The target was the bacterial poly(3-hydroxyalkanoate) polymerase subunit PhaE.

Target sequence: MGFWDNVNDELKKAVEEGWSAVKENAKIGKLRLRTHTLHKKAEKHFAEIGGIVYESSRVPWENPLSRTEVQKLIEEIRKIEAETDALEKEIAALKQKEKPGTGK

Starting nanobody, numbered sequentially along the chain: QVQLVESGGGLVQAGGSLRLSCAASGRTSGIVAYAWFRQAPGKEREFVAAVYENGITDYADSVKGRFTISRDNAKNTVFLQMNSLKPEDTAVYYCAAREVYYRGYYYSGKEYWGQGTQVTVSS

Computed backbone of the complex, before any changes:
């Protein structure tokens, strides 16, 4: 009676922990996919800045940092950096929750 | 396809002020920057000031604090306010504009120049 009741309780805990681990891993995977998408978007913006700067280099008096299009691209990249930083913090927080209760 | 016409030059005593205007006409939608240049007799044309479509400005060191470039987007006009004029500022002043367009892989640009306006600063 007591032995089989304890085995059943351990099986219930294992099933619940398994479902929780699956859900946390799936959430981390989704966040990492979003981070990857944002990195690809940033790469495209950096390449566009490079194209603008390359053409601007023909004109000695022009400062490409003063061009409106470059300012817009830099601002978009700053937004991406902020979002990816937040995503990395969220991933780190979820990984902390996967470590049960030891301070060692 | 862009025409630039300067005006407002003239003779002024040292310490005085002048305001130059540059009226742009034609297809101005691709213009990303306007600039002023000047050329004194026997010297190379030199950069004076630039204004970008977002309002950012840049100045040659020799004119900082004395000259102000600005633009009126509604009228496609660029101004150069010149204060505390010195005899060294005597030159023909040219307005310039830079057009940029995207060709699908890279950017291409073209520069337009006005005919110039004479500024003479007497000592």
């Amino acid at each position: 009676m007591g032995f089989w009741d304890n085995v059943n309780d351990e099986l219930k805990k294992a099933v619940e922990e398994g479902w929780s681990a699956v859900k946390e891993n799936a959430k981390i995977g989704k966040l990492r996919l979003r981070t990857h998408t944002l990195h690809k978007k940033a790469e495209k913006h950096f390449a566009e800045i490079g194209g603008i700067v390359y053409e601007s280099s023909r004109v000695p008096w022009e400062n490409p940092l003063s061009r409106t299009e470059v300012q817009k691209l830099i601002e978009e990249i700053r937004k991406i950096e902020a979002e990816t930083d937040a995503l990395e913090k969220e991933i780190a927080a979820l990984k902390q929750k996967e470590k049960p209760g030891t301070g060692k | 396809q862009v025409q630039l016409v300067e005006s407002g030059g003239g003779l002024v005593q040292a310490g005085g002020s002048l305001r130059l205007s540059c009226a742009a006409s034609g297809r101005t939608s691709g213009i990303v920057a306007y600039a002023w240049f000047r050329q004194a007799p026997g010297k190379e044309r030199e950069f004076v000031a630039a204004v970008y479509e977002n309002g950012i400005t840049d100045y040659a060191d020799s004119v900082k604090g004395r000259f102000t470039i600005s633009r009126d987007n509604a009228k496609n006009t660029v101004f150069l306010q010149m204060n505390s004029l010195k005899p060294e500022d005597t030159a023909v002043y040219y307005c310039a504009a830079r057009e940029v367009y995207y060709r699908g892989y890279y950017y291409s640009g073209k520069e337009y120049w006005g005919q110039g306006t004479q500024v003479t600063v007497s000592s």

All structures and shifts in binding described here were predicted by a computational model, and none was measured.

## Variant 1: Y52L and R98H

Changing the binder at Y52L in CDR2 and R98H in CDR3 gave a variant that ranked lower than the starting sequence. Y52 had rested against target E62, S66 and R67 and hydrogen-bonded to the backbone of N63, while R98 had formed salt bridges with target E55 and E62. Leucine has no hydroxyl, and histidine is shorter than arginine and mostly uncharged, so either change could have been costly. The variant could not be placed reliably on the target, and the starting design remained the parent sequence.

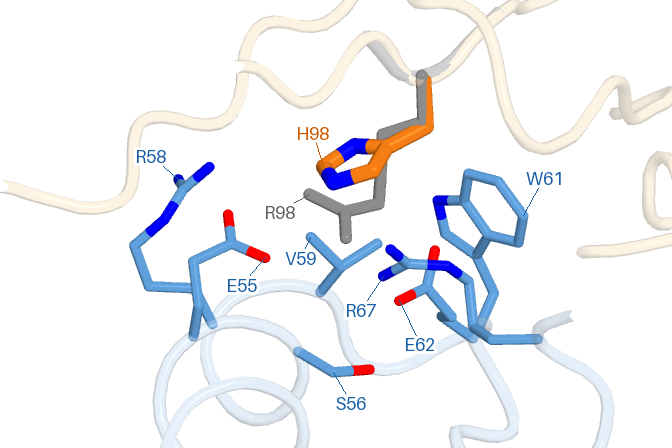
R98H overlaid on the earlier pose near target E55, W61 and E62, with the old side chain gray, the new one orange and target residues blue. Here and below, any dashes link polar atoms that lie close in one sampled model; the text goes by what most predictions agree on, which may be fewer bonds.

## Variant 2: Y102R and Y107R

With Y102R and Y107R in CDR3, the nanobody was predicted to bind more tightly. Y102 had made no consistent contact, whereas R102 formed a salt bridge with target E48. Y107 had hydrogen-bonded to E48 and lain against target G51, I52 and E55; R107 stayed against the latter two and formed salt bridges with E48 and E69. Long, positive side chains appeared to suit this acidic helical surface, although their separate contributions were unresolved. Both changes entered the parent sequence.

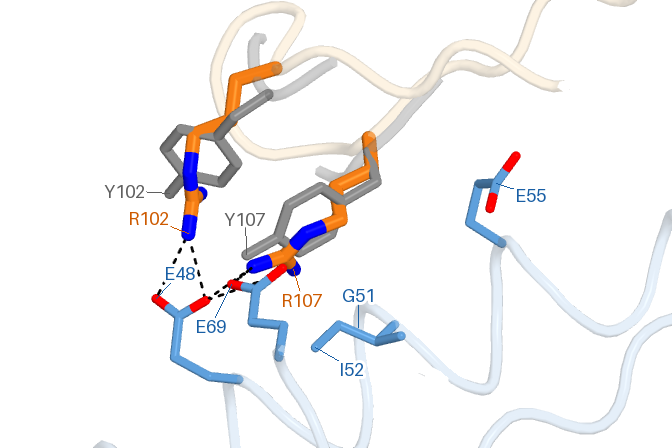
Y107R and Y102R with target E48, I52, E55 and E69.

## Variant 3: N54L and R98T

The combination of N54L in CDR2 and R98T in CDR3 ranked far lower than the parent sequence and was discarded. N54 had hydrogen-bonded to target T68 through both its backbone and its side chain, and leucine lacks the polar amide. Threonine, short and neutral, could not reproduce the salt bridges from R98 to target E55 and E62. Both losses were plausible causes, but no dependable structure emerged to confirm them.

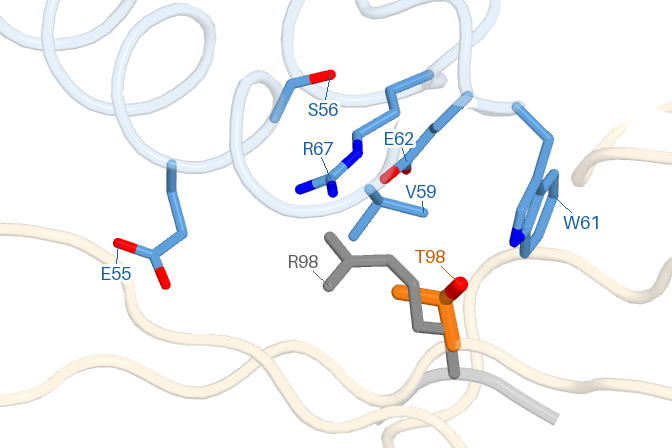
R98T with target E55, V59, W61 and E62.

## Variant 4: Y52D

On its own, Y52D weakened predicted binding and was not retained. The aspartate hydrogen-bonded to target S66 but gave up the tyrosine's packing against E62, S66 and R67 and its bond to the N63 backbone. Nearby, binder N54 lost part of its hold on target T68. New interactions, including salt bridges from binder E53 to target R67 and from binder R102 to target E69, did not compensate. This suggested that the target loop was better served by the tyrosine's ring and hydroxyl than by a short acid.

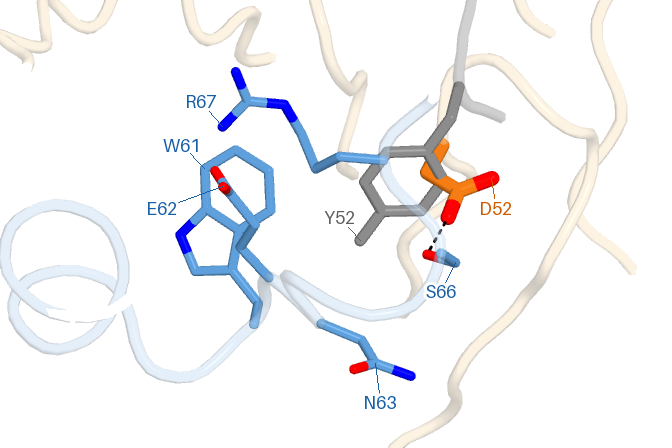
Y52D with target E62, N63, S66 and R67.

## Variant 5: A50V, N54K and D58N

Three CDR2 changes, A50V, N54K and D58N, left the ranking essentially unchanged. V50 touched target W61 as alanine had, and binder position 58 had no stable contact in either form. K54 still lay against target T68 but lost the hydrogen bonds to it, and binder Y52 lost contact with target R67. Meanwhile, target R58 gained a backbone hydrogen bond from binder G109 and a salt bridge with binder E111. These gains and losses may have cancelled, and the parent sequence was kept.

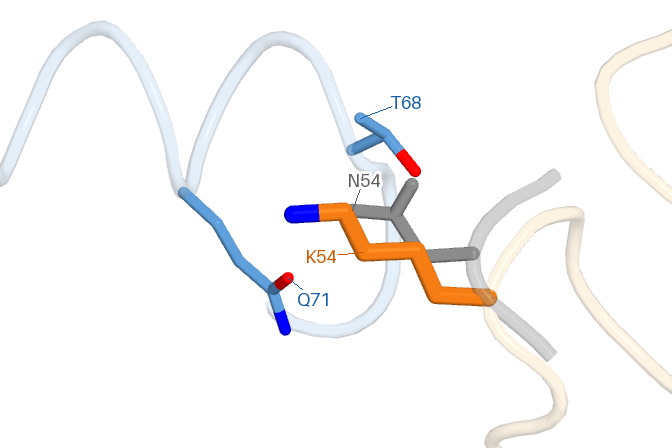
N54K with target T68 and Q71.

## Variant 6: S108A

The CDR3 variant S108A was predicted to bind more weakly and was set aside. Serine had only grazed target E55, and alanine made similarly marginal contact with E55 and R58. The clearer difference lay next door, where binder R107 lost its salt bridge to target E48. S108 may therefore have helped to position its neighbour, despite contributing little contact of its own.

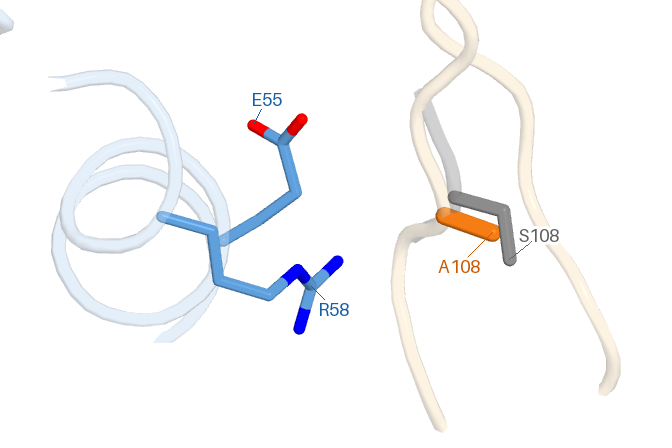
S108A with target E55 and R58.

## Variant 7: E53S and N54L

Predicted binding fell sharply when E53S and N54L were made together in CDR2, and neither was kept. Both original residues had lain against target T68, with N54 also supplying hydrogen bonds. The variant's binding geometry was too uncertain to interpret. N54L had now appeared in two large declines, which hinted that leucine was poorly suited to this polar site, but each time another change had accompanied it.

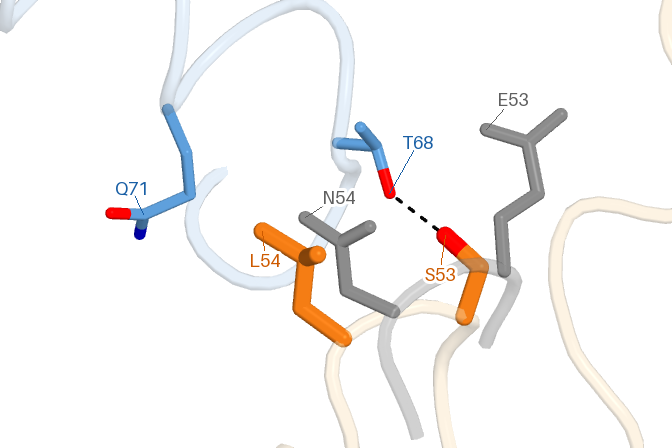
N54L and E53S with target T68 and Q71.

## Variant 8: I56F

The I56F variant ranked about level with the parent sequence and did not replace it. Phenylalanine at this CDR2 position met the same target residues as isoleucine, S66 and Q71. There seemed to be room for a larger hydrophobic side chain, but these polar neighbours apparently offered the ring nothing further.

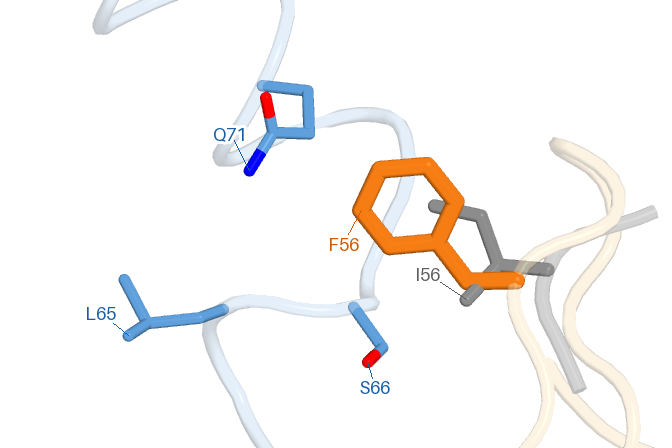
I56F with target L65, S66 and Q71.

## Variant 9: R102N and G109A

Pairing R102N with G109A in CDR3 produced a much lower rank, so the parent sequence stood. Asparagine removed the charge with which R102 had engaged target E48. G109 had hydrogen-bonded to target E55 through its backbone; alanine retains those backbone atoms, but its methyl group can crowd a close approach or disfavor a conformation open to glycine. Without a trustworthy model of the complex, the two effects could not be separated.

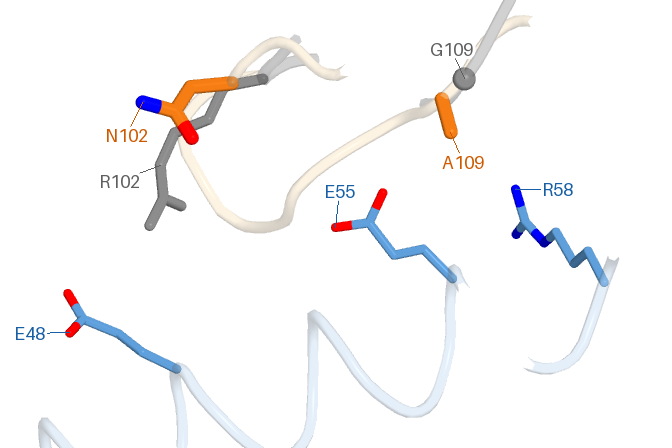
G109A and R102N with target E48, E55 and R58.

## Variant 10: Y52W, R107T and E111A

A variant carrying Y52W in CDR2 with R107T and E111A in CDR3 was predicted to bind far more weakly and was dropped. It had no well-defined placement, leaving only the parent's contacts as a guide. Threonine could not replace the salt bridges from R107 to target E48 and E69, and tryptophan added bulk where Y52 had bonded to the target N63 backbone. E111 had only brushed target V59 and W61, making it the least obvious contributor.

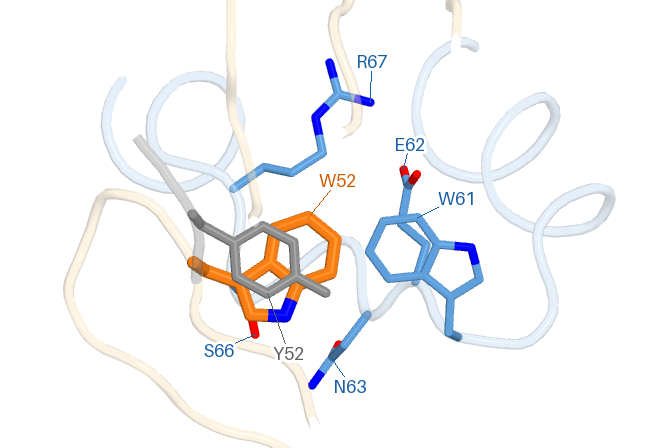
Y52W with target E62, N63, S66 and R67.

## Variant 11: R102Y, R107Y and G109A

Restoring the original tyrosines through R102Y and R107Y, together with G109A, ranked far lower, and the changes were rejected. The reversions removed the charges that had paired with target E48 and E69, although the new contacts could not be established. Because the decline was large, whereas introducing the arginines had brought a more ordinary gain, G109A may have added a penalty by disturbing the backbone contact with target E55.

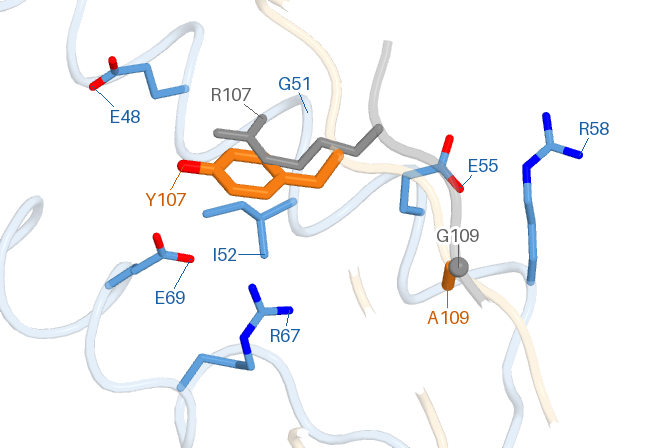
R107Y and G109A with target E48, I52, E55 and E69.

## Variant 12: N54S

The single CDR2 change N54S ranked higher and became part of the parent sequence. Serine preserved the backbone hydrogen bond to target T68 and exchanged asparagine's other contacts there for a hydrogen bond to the backbone of target S66. Binder V100 also came to rest against target R67, although binder R98 now lay near the like-charged target R58. A small hydroxyl-bearing side chain may have let the binder settle more favorably against this stretch of backbone.

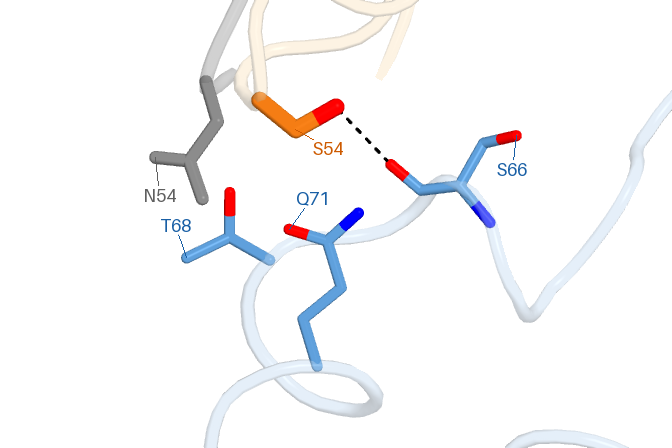
N54S with target S66, T68 and Q71.

## Variant 13: A33I, E53D and E111V

Changes in all three CDRs, A33I, E53D and E111V, gave tighter predicted binding and were carried forward together. I33 maintained alanine's contact with target W61 and extended to E62. Whereas E53 had simply lain against target T68, the shorter D53 also hydrogen-bonded to its backbone and side chain. V111 packed against target W61, replacing a glutamate that had scarcely reached V59.

Binder A50 lost its contact with W61, binder Y52 shifted its packing from target E62 to N63, and binder R98 was no longer close to target R58. A more hydrophobic enclosure for the tryptophan and better hydrogen bonding at T68 were both reasonable explanations, but no single change could be credited.

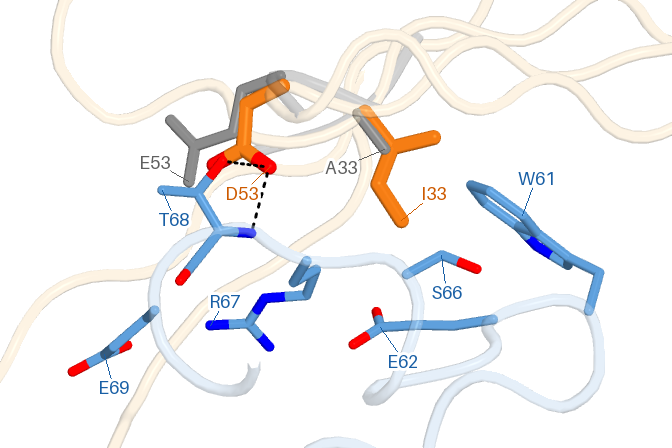
E53D and A33I with target W61, E62 and T68.

## Variant 14: R102F and R107W

The aromatic CDR3 changes R102F and R107W lowered the rank relative to the new parent sequence and were not adopted. F102 made no lasting contact. W107 covered target G51, I52 and E55, much as the original tyrosine had, but the salt bridges to E48 and E69 were gone. As in variant 2, this surface seemed to favor complementary charge over aromatic packing.

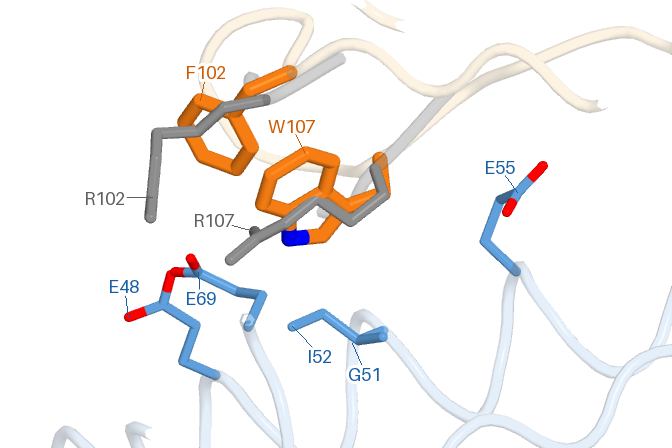
R107W and R102F with target E48, G51, I52, E55 and E69.

## Variant 15: Y52W, G104N and Y105E

Much weaker binding was predicted for Y52W combined with the CDR3 changes G104N and Y105E, and the parent sequence was retained. Y105 had lain against target A47 and E48, so a glutamate there risked charge repulsion. G104 had no regular target partner, though it may have influenced the loop's shape. Tryptophan again replaced the tyrosine that fitted against target N63, S66 and R67. These explanations remained tentative because the complex could not be modelled with confidence.

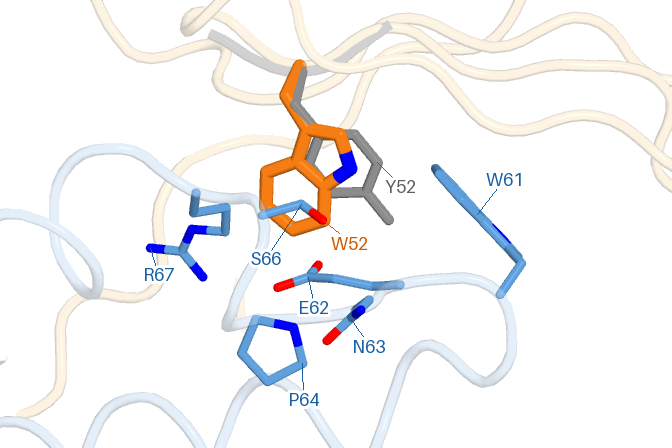
Y52W overlaid on the earlier pose, with target N63, S66 and R67.

## Variant 16: I56M

I56M made no appreciable difference to predicted binding, and isoleucine stayed in place. The flexible methionine touched target S66 just as the branched isoleucine had. Taken with I56F, this suggested that the position accepted hydrophobic side chains of quite different shapes without preferring any of those tried.

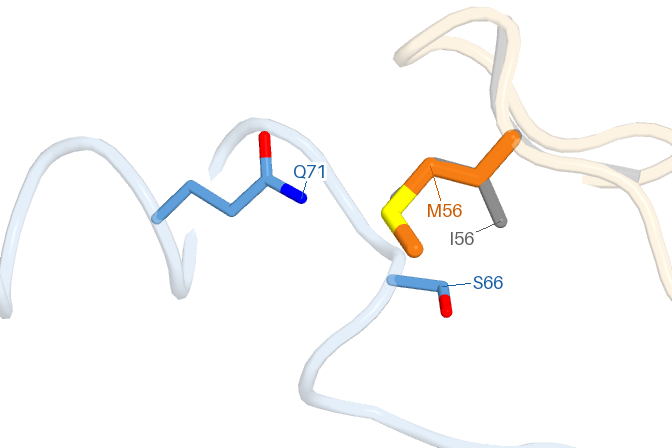
I56M with target S66 and Q71.

## Variant 17: Y52K, R102Y and Y105M

Together, Y52K, R102Y and Y105M ranked far below the parent sequence and went no further. No reliable arrangement of the complex was found. Judged from the parent, lysine would have replaced the Y52 ring with a positive charge beside target R67. R102Y removed the charge paired with target E48, and Y105M removed the ring lying on target A47 and E48. The decline matched the pattern of other Y52 replacements without isolating that change.

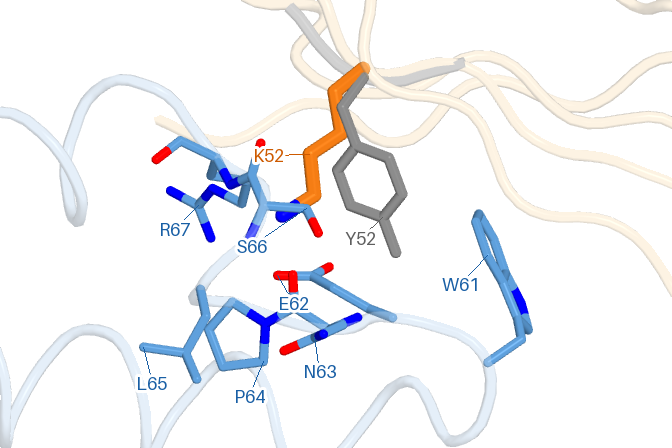
Y52K overlaid on the earlier pose, with target E62, N63, S66 and R67.

## Variant 18: S54I

With S54I alone, the nanobody was predicted to bind more weakly, so serine was kept. Isoleucine touched target T68 but lost the hydrogen bonds to that residue and to the S66 backbone. Additional contacts from binder R98 to target E55 and from binder Y106 to target Y54 did not offset the change. In agreement with the N54L variants, hydrophobic contact appeared to be a poor substitute for hydrogen bonding here.

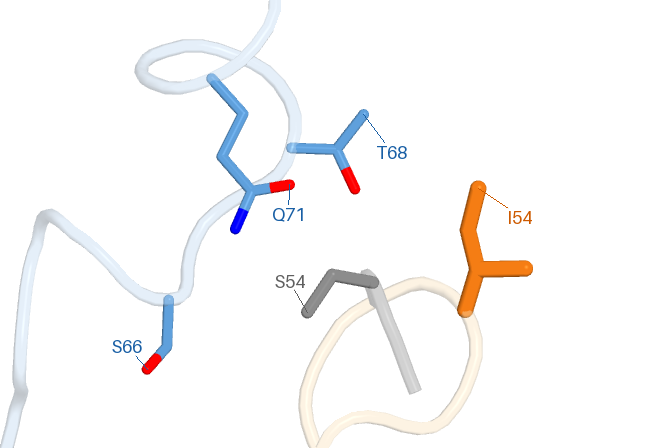
S54I with target S66, T68 and Q71.

## Variant 19: R102F and Y105L

The CDR3 pair R102F and Y105L ranked about the same as the parent sequence and was not taken forward. Neither new residue held a steady contact, so both the R102 salt bridge to target E48 and the Y105 packing on target A47 and E48 disappeared. The contacts did not explain why this cost so little. The result did suggest that R102 was dispensable in this setting, and that position 107 had mattered more in variants 2 and 14.

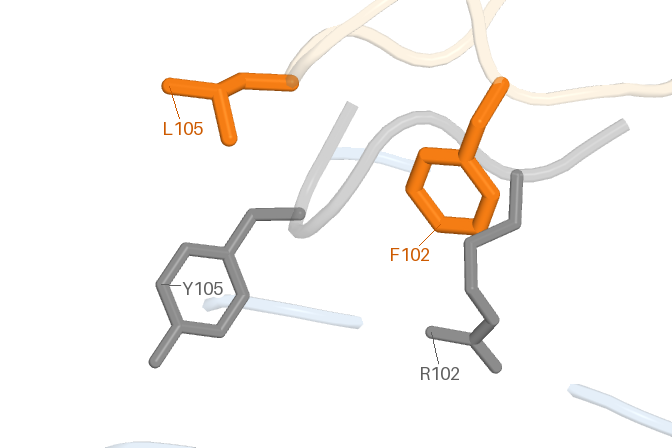
Y105L and R102F with the earlier binder overlaid on the new pose and no target residue near enough to be drawn.

## The final design and the preferences of PhaE

The best design was variant 13, which carried A33I, E53D, N54S, Y102R, Y107R and E111V. It ranked far higher than the starting nanobody, and its interface was predicted with moderate confidence.

Final sequence: QVQLVESGGGLVQAGGSLRLSCAASGRTSGIVIYAWFRQAPGKEREFVAAVYDSGITDYADSVKGRFTISRDNAKNTVFLQMNSLKPEDTAVYYCAAREVYRRGYYRSGKVYWGQGTQVTVSS

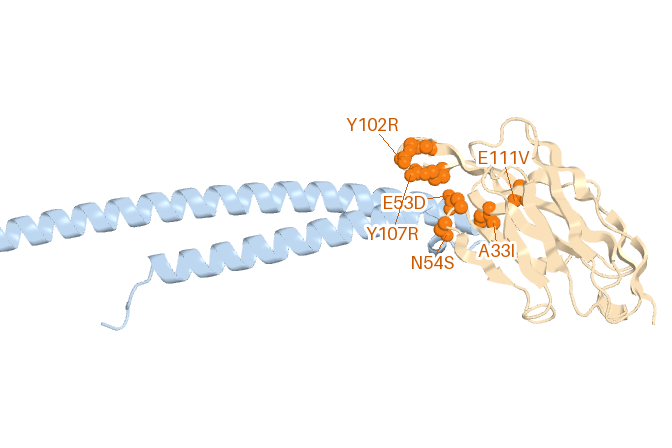
The whole final complex, with the target pale blue, the binder pale orange and side chains that differ from the start shown as orange spheres.

The predictions favored a binder that matched three features of PhaE. The first was target W61, surrounded by nonpolar side chains from binder I33, A35 and V111 and the framework residues F37 and F47. The second was a group of glutamates, best met by long, positive side chains: binder R98 paired with target E55 and E62, and binder R107 with target E48 and E69. Every variant that removed either arginine ranked lower, although always alongside other changes. The third was the target segment from N63 to T68, where CDR2 did best with tyrosine at 52 and short hydrogen-bonding residues, aspartate and serine, at 53 and 54.

The predictions argued against replacing binder Y52, placing a branched hydrophobic residue at 54 or changing S108 to alanine. They also favored keeping G109, whose backbone bonded to target E55, though that evidence came only from combined changes. Binder position 56 tolerated several hydrophobic side chains, and positions 102 and 105 accepted phenylalanine and leucine together, so these sites appeared to offer the most freedom.